# Designing a minibinder against a DUF2267 domain-containing protein

The target is a DUF2267 domain-containing protein, or possibly one domain of it. The binding site is mostly helical, with a short loop alongside, and mixes hydrophobic and charged side chains.

Target sequence: MSDERSLTEVLAAALVNLAWTIEAAPGEILEPRFAVLWGESLAGDLCGMTADQSAEFVRIIHAMPGVDPAFAEGLIEMVSWSHSEGGGEV

The 63-residue binder meets this site with two helices, two strands and their connecting loops.

Starting binder sequence: SREEAEKIKEKAEEILKERGEDNLEAEIFEDDNGNLRVGVVDKKTKSVKPTYMYLLLKIRKNL

Co-folded model of the target and the binder:
């Protein structure tokens, strides 16, 4: 173990893994009405991040092994959108 | 309100098309209290995509 992860890194990784579980669950396994409520709550909480916090979250995601690339990009876009609606570029 | 939810759904589907997300759609869900919520779902599995939920909140704020 070359590096010990901070509490922030541990918690962010856990959040990413849980969010993936919801993203990947079929509707017959995870009720879509519940999944929508959870997703809305997650998004509302993450919109409270500062730009610096979002940047750190993105760094942590990029450092995580084995994260599905498309899912990772979706998370990064989501937390980047929370601070600069007009700053999103093509 | 249903009118607000339909506007959010319509805008979300426009964005999904622009991104080439042909496998995704926007759906309106009604809870037990009659509140309407929009979610982005996979057409085949009906899994809800949490990473798109922030987009829906941003659409709502800009209505």
């Amino acid at each position: 173990m070359s590096d010990e992860r901070s509490l922030t890194e541990v918690l962010a990784a856990a959040l990413v893994n849980l969010a993936w579980t919801i993203e990947a669950a079929p509707g017959e396994i995870l009720e879509p009405r519940f999944a929508v409520l959870w997703g809305e709550s997650l998004a509302g909480d993450l919109c409270g991040m500062t730009a610096d916090q979002s940047a750190e979250f993105v760094r942590i995601i990029h450092a995580m092994p084995g994260v599905d690339p498309a899912f990772a990009e979706g998370l990064i876009e989501m937390v980047s959108w929370s601070h600069s609606e007009g700053g999103g570029e093509v | 309100s249903r009118e607000e939810a339909e506007k959010i759904k319509e805008k979300a589907e426009e964005i999904l098309k622009e991104r080439g997300e042909d496998n995704l759609e926007a759906e309106i869900f009604e809870d037990d209290n009659g509140n309407l919520r929009v979610g982005v779902v996979d057409k085949k599995t009906k899994s809800v995509k949490p990473t798109y939920m922030y987009l829906l909140l941003k659409i709502r704020k800009n209505l």

All structures and outcomes here come from computation, and no affinity has been measured. Each design is made from the running best and compared with it. Changes always refer to binder residues.

## Design 1: M53->T

Up, down or flat: how does M53->T affect binding?

Prediction: Down.

In the binder's second helix, M53 rests against target G39 and E40. With threonine, no reliable pose emerges. Glycine leaves room on a helix surface, and a short, polar side chain may fill it poorly. The starting binder remains the running best.

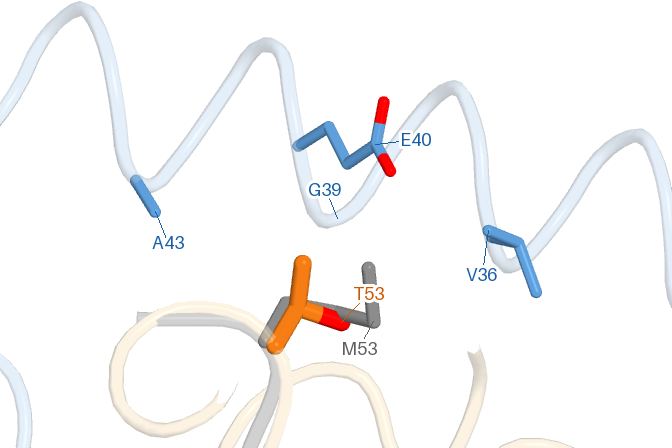
M53->T near target G39, E40 and A43, with the old side chain gray, the new one orange and target residues blue. Throughout, dashed lines are the polar contacts of just the one model drawn; a bond that most other predictions lack is treated as absent in the text.

## Design 2: E30->I + T51->S

Does E30->I + T51->S reduce binding to the target?

Prediction: No, binding holds.

Position 30, in the first strand, hydrogen bonds to target R33 through its backbone, and isoleucine preserves that bond. In the second helix, T51 lies against target F71, G74 and L75. Serine gives up L75 but adds backbone and side-chain hydrogen bonds to target E23. With no net gain, neither change is kept.

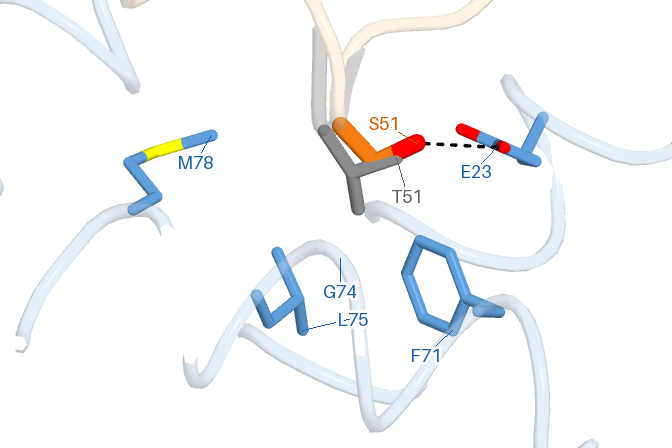
T51->S beside target E23, F71, G74 and L75.

## Design 3: V38->L + V48->M

V38->L + V48->M: keep or toss?

Prediction: Toss; binding worsens.

V38, in the second strand, only grazes target V36, while the loop residue V48 nestles against target P32, A35 and V36. The variant has no dependable pose. Both replacements are larger and may crowd this patch, though either could be responsible.

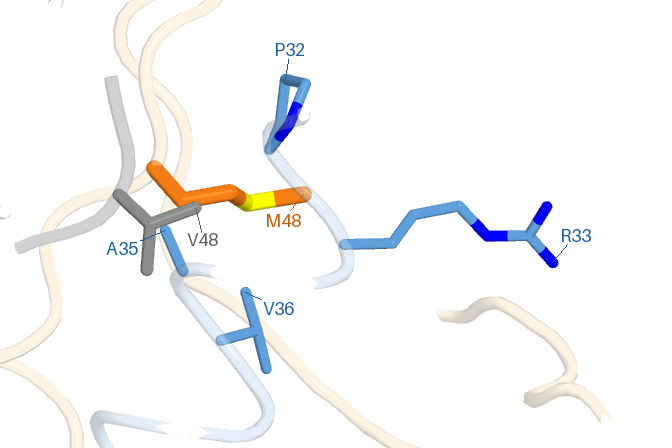
V48->M beside target P32, A35 and V36.

## Design 4: F29->T + L55->W

Would dropping F29->T + L55->W mean missing a better binder?

Prediction: No, it binds about the same.

The first strand's F29 covers target P32, R33 and V36, whereas threonine reaches only R33. In the second helix, L55 touches target W81, but tryptophan finds no lasting partner. Binder E30 also loses its bond to target R33. A new salt bridge from binder R60 to target E40 may offset these losses. The running best stands.

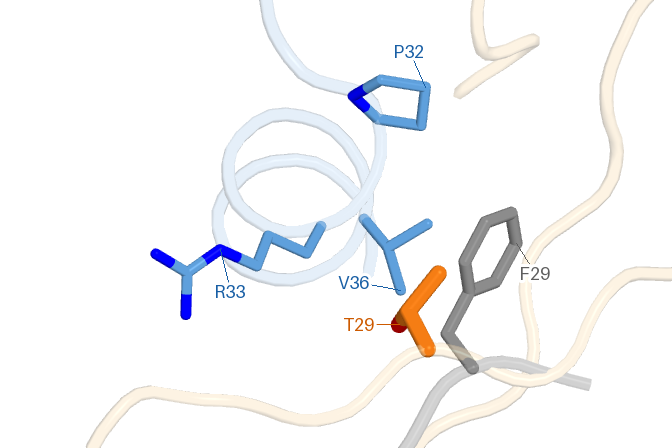
F29->T beside target P32, R33 and V36.

## Design 5: T51->K + M53->R

Will T51->K + M53->R let the binder engage the target more strongly?

Prediction: No, less strongly.

T51 and M53 sit against target G74 and G39, respectively, where the helices approach closely. Long, charged side chains are probably hard to bury there, even with target E40 nearby. No convincing pose forms, and the pair is discarded.

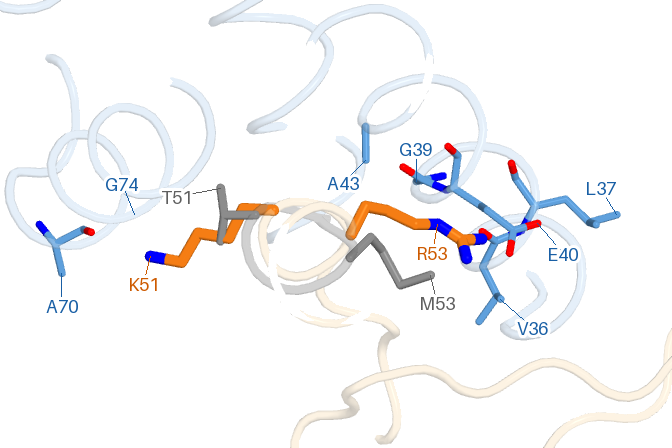
T51->K + M53->R laid onto the earlier design's pose, near target G39, E40 and G74.

## Design 6: R37->M + V48->D

Up, down or flat: what does R37->M + V48->D do to binding?

Prediction: Down, by a large margin.

From the second strand, R37 lies across target V36 and L37 and forms a salt bridge with target E40. Methionine cannot make that bridge, and aspartate brings a charge to V48's nonpolar patch. Burying that charge is a plausible cost, but the pose is uncertain and the effects cannot be separated. Both are dropped.

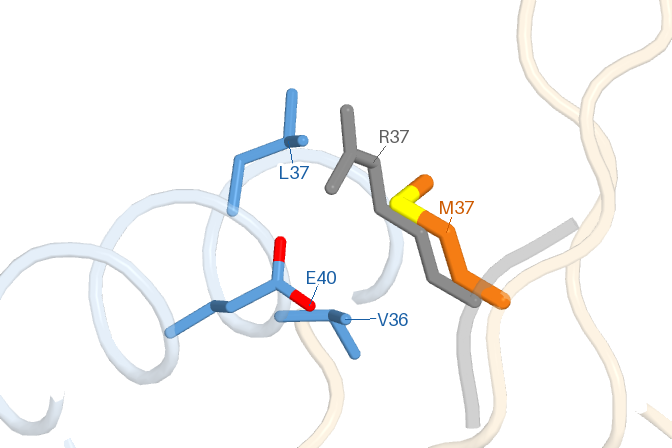
R37->M laid onto the earlier design's pose, beside target V36, L37 and E40.

## Design 7: R37->Q + Y54->R

Does R37->Q + Y54->R reduce binding?

Prediction: Yes, it reduces it.

Glutamine removes the charge that pairs with target E40. Arginine replaces the second helix's Y54, whose ring leans on target M78 and W81, hydrophobic neighbors that may prefer an aromatic partner. No trustworthy pose shows which loss matters, and neither change is kept.

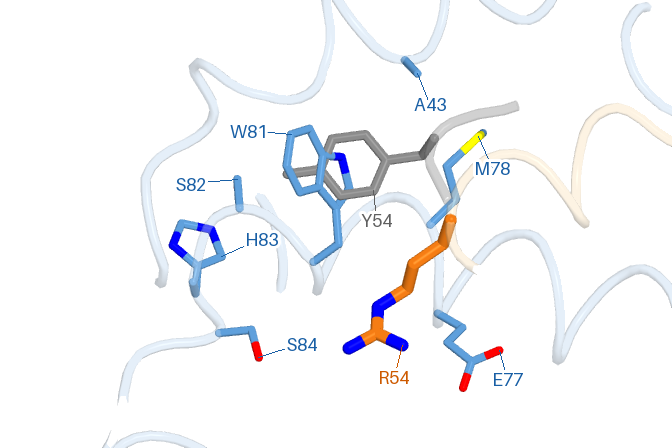
Y54->R near target E77, M78 and W81.

## Design 8: S47->A

S47->A: keep or toss?

Prediction: Either; binding is about the same.

This loop position only brushes target E23, A25, P26 and G27, with or without its hydroxyl. A salt bridge from binder R60 to target E40 appears without a clear benefit. Serine stays.

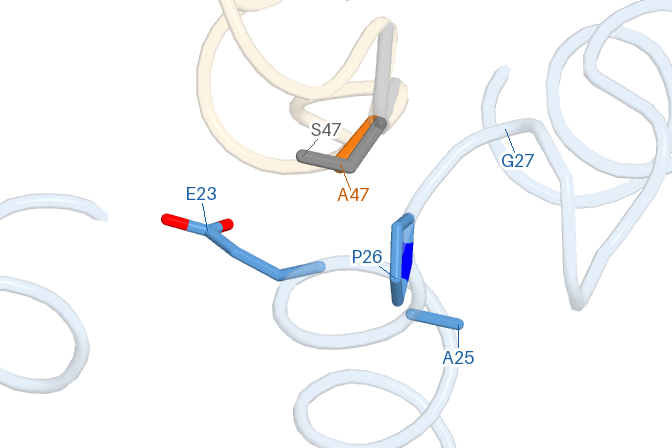
S47->A beside target E23, A25, P26 and G27.

## Design 9: T51->S + K58->I

Would leaving out T51->S + K58->I mean missing a better binder?

Prediction: Yes, keep it; it binds better.

S51 again trades contact with target L75 for hydrogen bonds to target E23. Farther along the helix, I58 keeps lysine's contact with target W81 but gives up the salt bridge to target E85. Isoleucine may suit the indole ring better. Serine brought no net gain in Design 2, which hints at a role for I58, but neither change is tested alone. This becomes the running best.

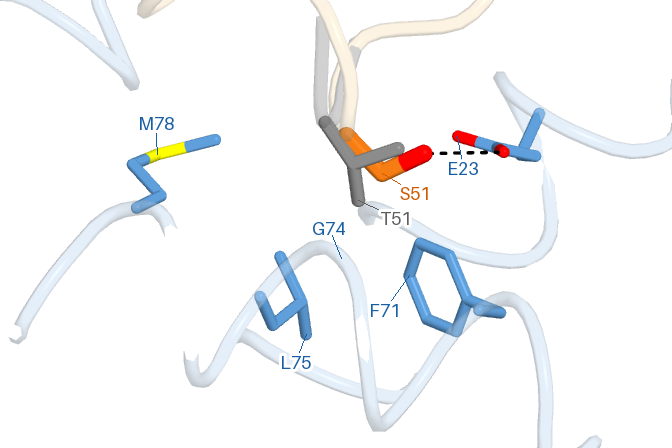
T51->S with target E23, F71, G74 and M78.

## Design 10: I15->V + F29->L

Will I15->V + F29->L make the binder hold the target more tightly?

Prediction: No, less tightly.

In the first helix, I15 reaches the target's terminal V90, a contact the shorter valine loses. L29 retains phenylalanine's partners, target P32, R33 and V36, while binder Y54 slips off target W81. Thinner hydrophobic packing may explain the decline. Both changes are dropped.

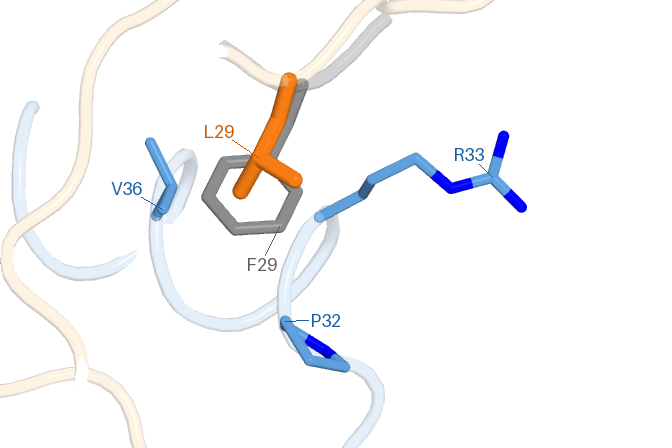
F29->L beside target P32, R33 and V36.

## Design 11: R37->L

Up, down or flat: how does R37->L affect binding?

Prediction: Down.

Leucine still touches target V36, L37 and E40 but cannot form the salt bridge. Binder K61 gains contact with target W81, while binder I15 and Y54 lose target V90 and W81, respectively. In this background the losses apparently outweigh the gain, so arginine stays.

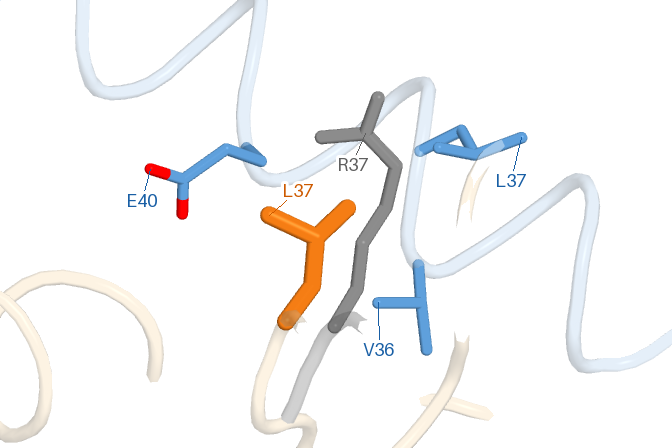
R37->L beside target V36, L37 and E40.

## Design 12: P50->N

Does P50->N reduce binding to the target?

Prediction: No, it increases it.

At the start of the second helix, P50 presses on target I22, E23 and G39. Asparagine keeps the G39 contact and hydrogen bonds to the backbone of target A35. Its own backbone, which has the NH that proline lacks, bonds to target E23.

Binder L57 also gains target W81. The new bonds probably outweigh the losses elsewhere: binder R19's salt bridge to target E77, binder S47's bond to the target E23 backbone, and binder Y54's contact with target W81. N50 joins the running best.

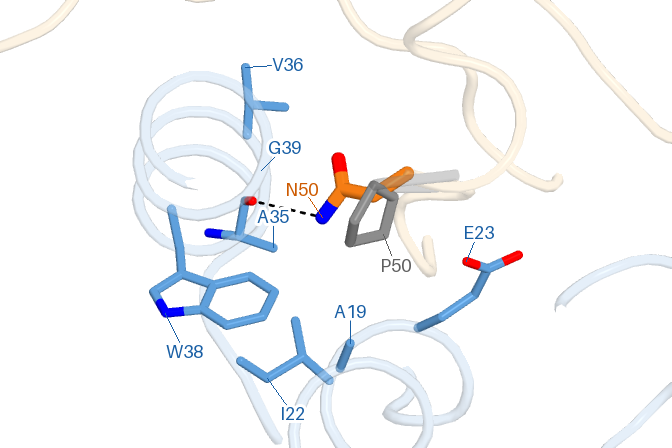
P50->N among target I22, E23, A35 and G39.

## Design 13: S51->D

S51->D: keep or toss?

Prediction: Toss; binding worsens sharply.

S51 hydrogen bonds to target E23 and fits against target F71 and G74. Aspartate leaves no credible pose. It cannot replace the hydroxyl as a donor, and its charge probably repels E23 in a space suited to small, neutral residues.

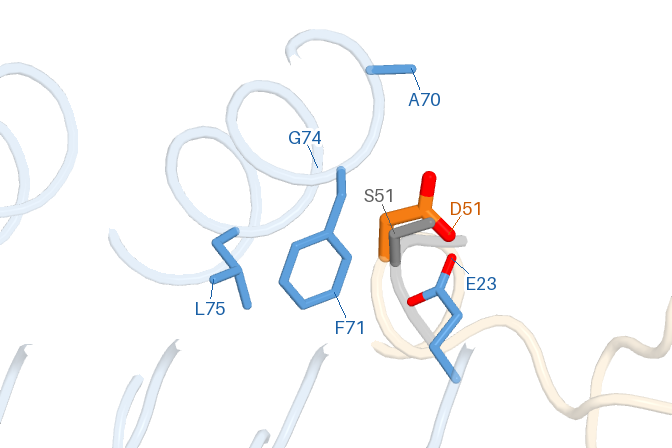
S51->D near target E23, F71 and G74.

## Design 14: S47->A

Would skipping S47->A on the present running best mean missing a better binder?

Prediction: No, it binds about the same.

As in Design 8, both side chains merely skim target E23 and the A25 to G27 loop, so the hydroxyl seems dispensable. The running best is unchanged.

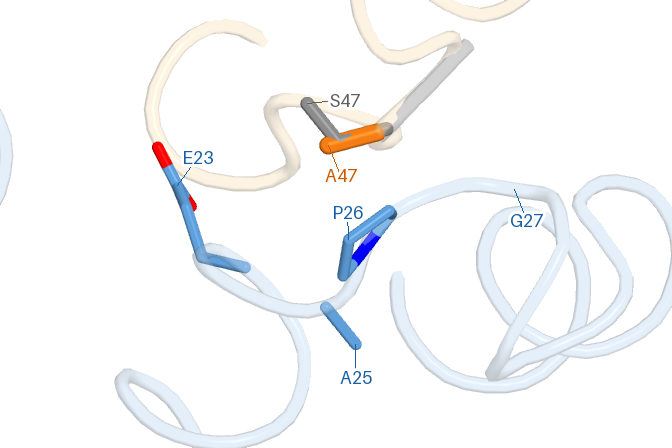
S47->A near target E23 and the loop residues A25, P26 and G27.

## Design 15: F29->W + M53->L

Will F29->W + M53->L let the binder engage the target more strongly?

Prediction: No, less strongly.

W29 touches the same target P32, R33 and V36 as phenylalanine. L53 keeps target E40 and reaches target A43 and M78, but leaves target G39. The contacts do not clearly explain the decline, and the pair is set aside.

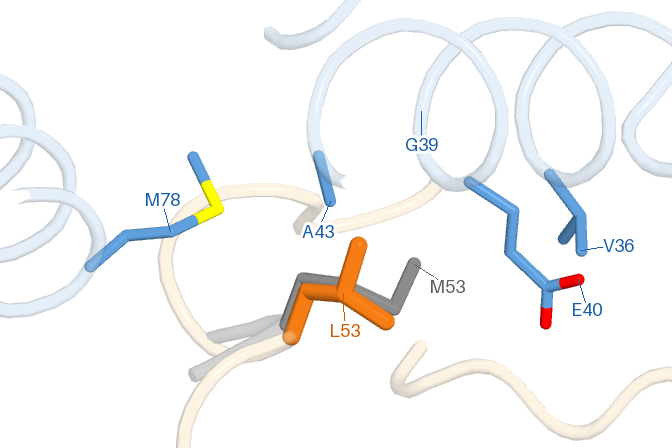
M53->L among target G39, E40, A43 and M78.

## Design 16: R37->S + I58->V

Up, down or flat: how does R37->S + I58->V affect binding?

Prediction: Flat.

S37 replaces arginine's packing and salt bridge with a hydrogen bond to target E40. V58 stays on target W81 but no longer reaches target V90. The salt bridge therefore looks replaceable here, though neither change is carried forward.

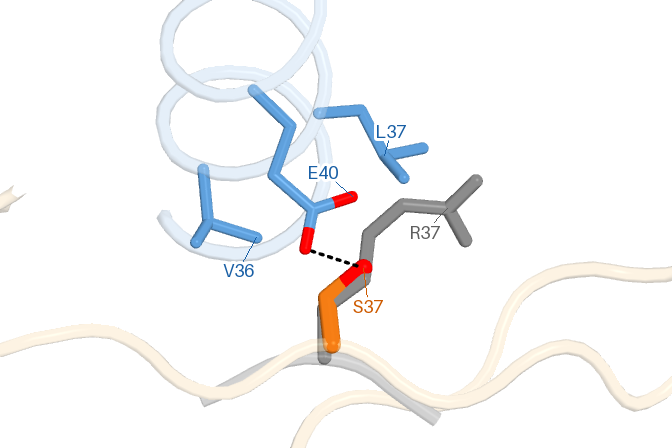
R37->S beside target V36, L37 and E40.

## Design 17: F29->D + S51->R

Does F29->D + S51->R reduce binding?

Prediction: Yes, greatly.

Aspartate removes the ring covering target P32 and V36, and arginine puts a long, charged group where serine fits against target F71 and G74. No reliable pose results. Crowding at position 51 would agree with Design 5, but either change could contribute. Both are dropped.

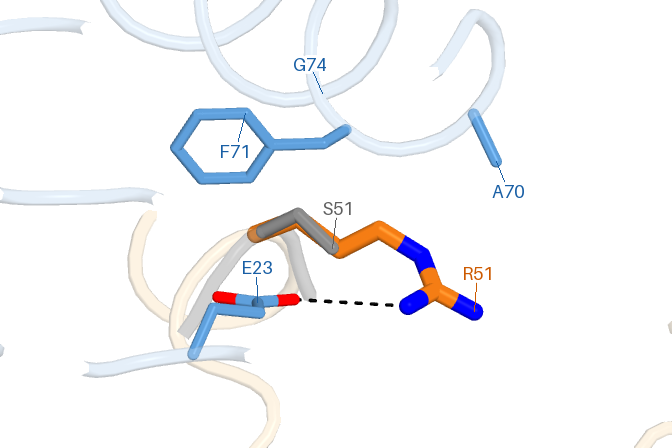
S51->R near target E23, F71 and G74.

## Design 18: R37->L + M53->I

R37->L + M53->I: keep or toss?

Prediction: Keep; binding improves greatly.

Binder L37 lies against target V36, L37 and E40, without the salt bridge. I53 leaves target E40, holds target G39 and adds target A43 and M78, while binder N50 loses its G39 contact.

Isoleucine seems to span this hydrophobic patch well, unlike the leucine in Design 15, which misses G39. R37->L alone was unfavorable in Design 11, pointing toward I53, but the background has since changed and the pair may act together. Both are kept.

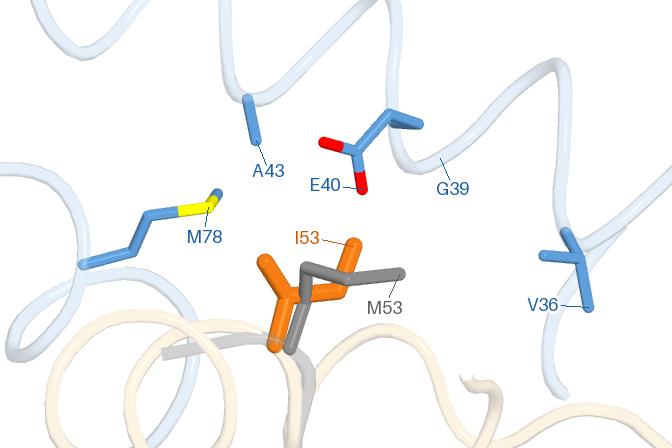
M53->I among target G39, A43 and M78.

## The final design

Design 18 is the overall best, carrying R37->L + P50->N + T51->S + M53->I + K58->I. It is predicted to bind far better than the starting binder, with a confidently modelled interface.

Final binder sequence: SREEAEKIKEKAEEILKERGEDNLEAEIFEDDNGNLLVGVVDKKTKSVKNSYIYLLLIIRKNL

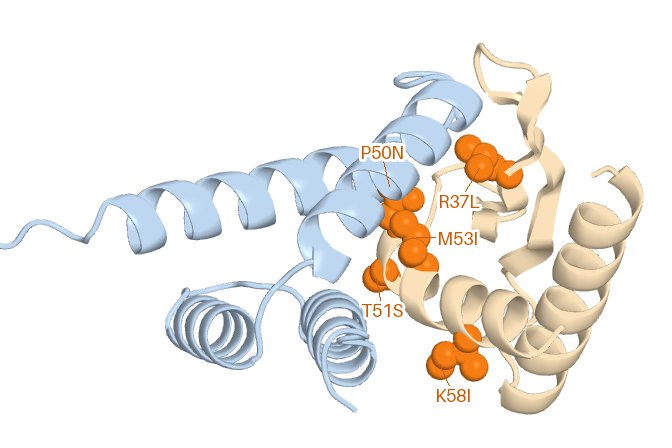
The final complex, with the target pale blue, the binder pale orange and side chains that differ from the start shown as orange spheres.

## What this target wants from a binder

The predictions favor hydrogen bonds to target E23 at the start of the binder's second helix. Asparagine at position 50 provides one through its backbone and also bonds to the target A35 backbone. Position 51 suits a small, neutral residue such as serine.

Along that helix, they favor hydrophobic packing: binder I53 against target G39, A43 and M78, binder Y54 against target G74, E77 and M78, and binder L57 and I58 against target W81. Binder R60 and K61 add salt bridges to target E40 and E85, though neither is varied.

Around target V36, the preferred design uses binder F29, L37 and V48 as nonpolar cover, with the choice at 37 depending on context. Binder E30 and D32 hold target R33, and the backbone of binder T45 bonds to target G27. Position 47 accepts serine or alanine.

The predictions argue against aspartate at position 51 and threonine at 53. On weaker evidence from paired changes, they also disfavor lysine or arginine at 51, arginine at 53 or 54, aspartate at 29, and aspartate or methionine at 48.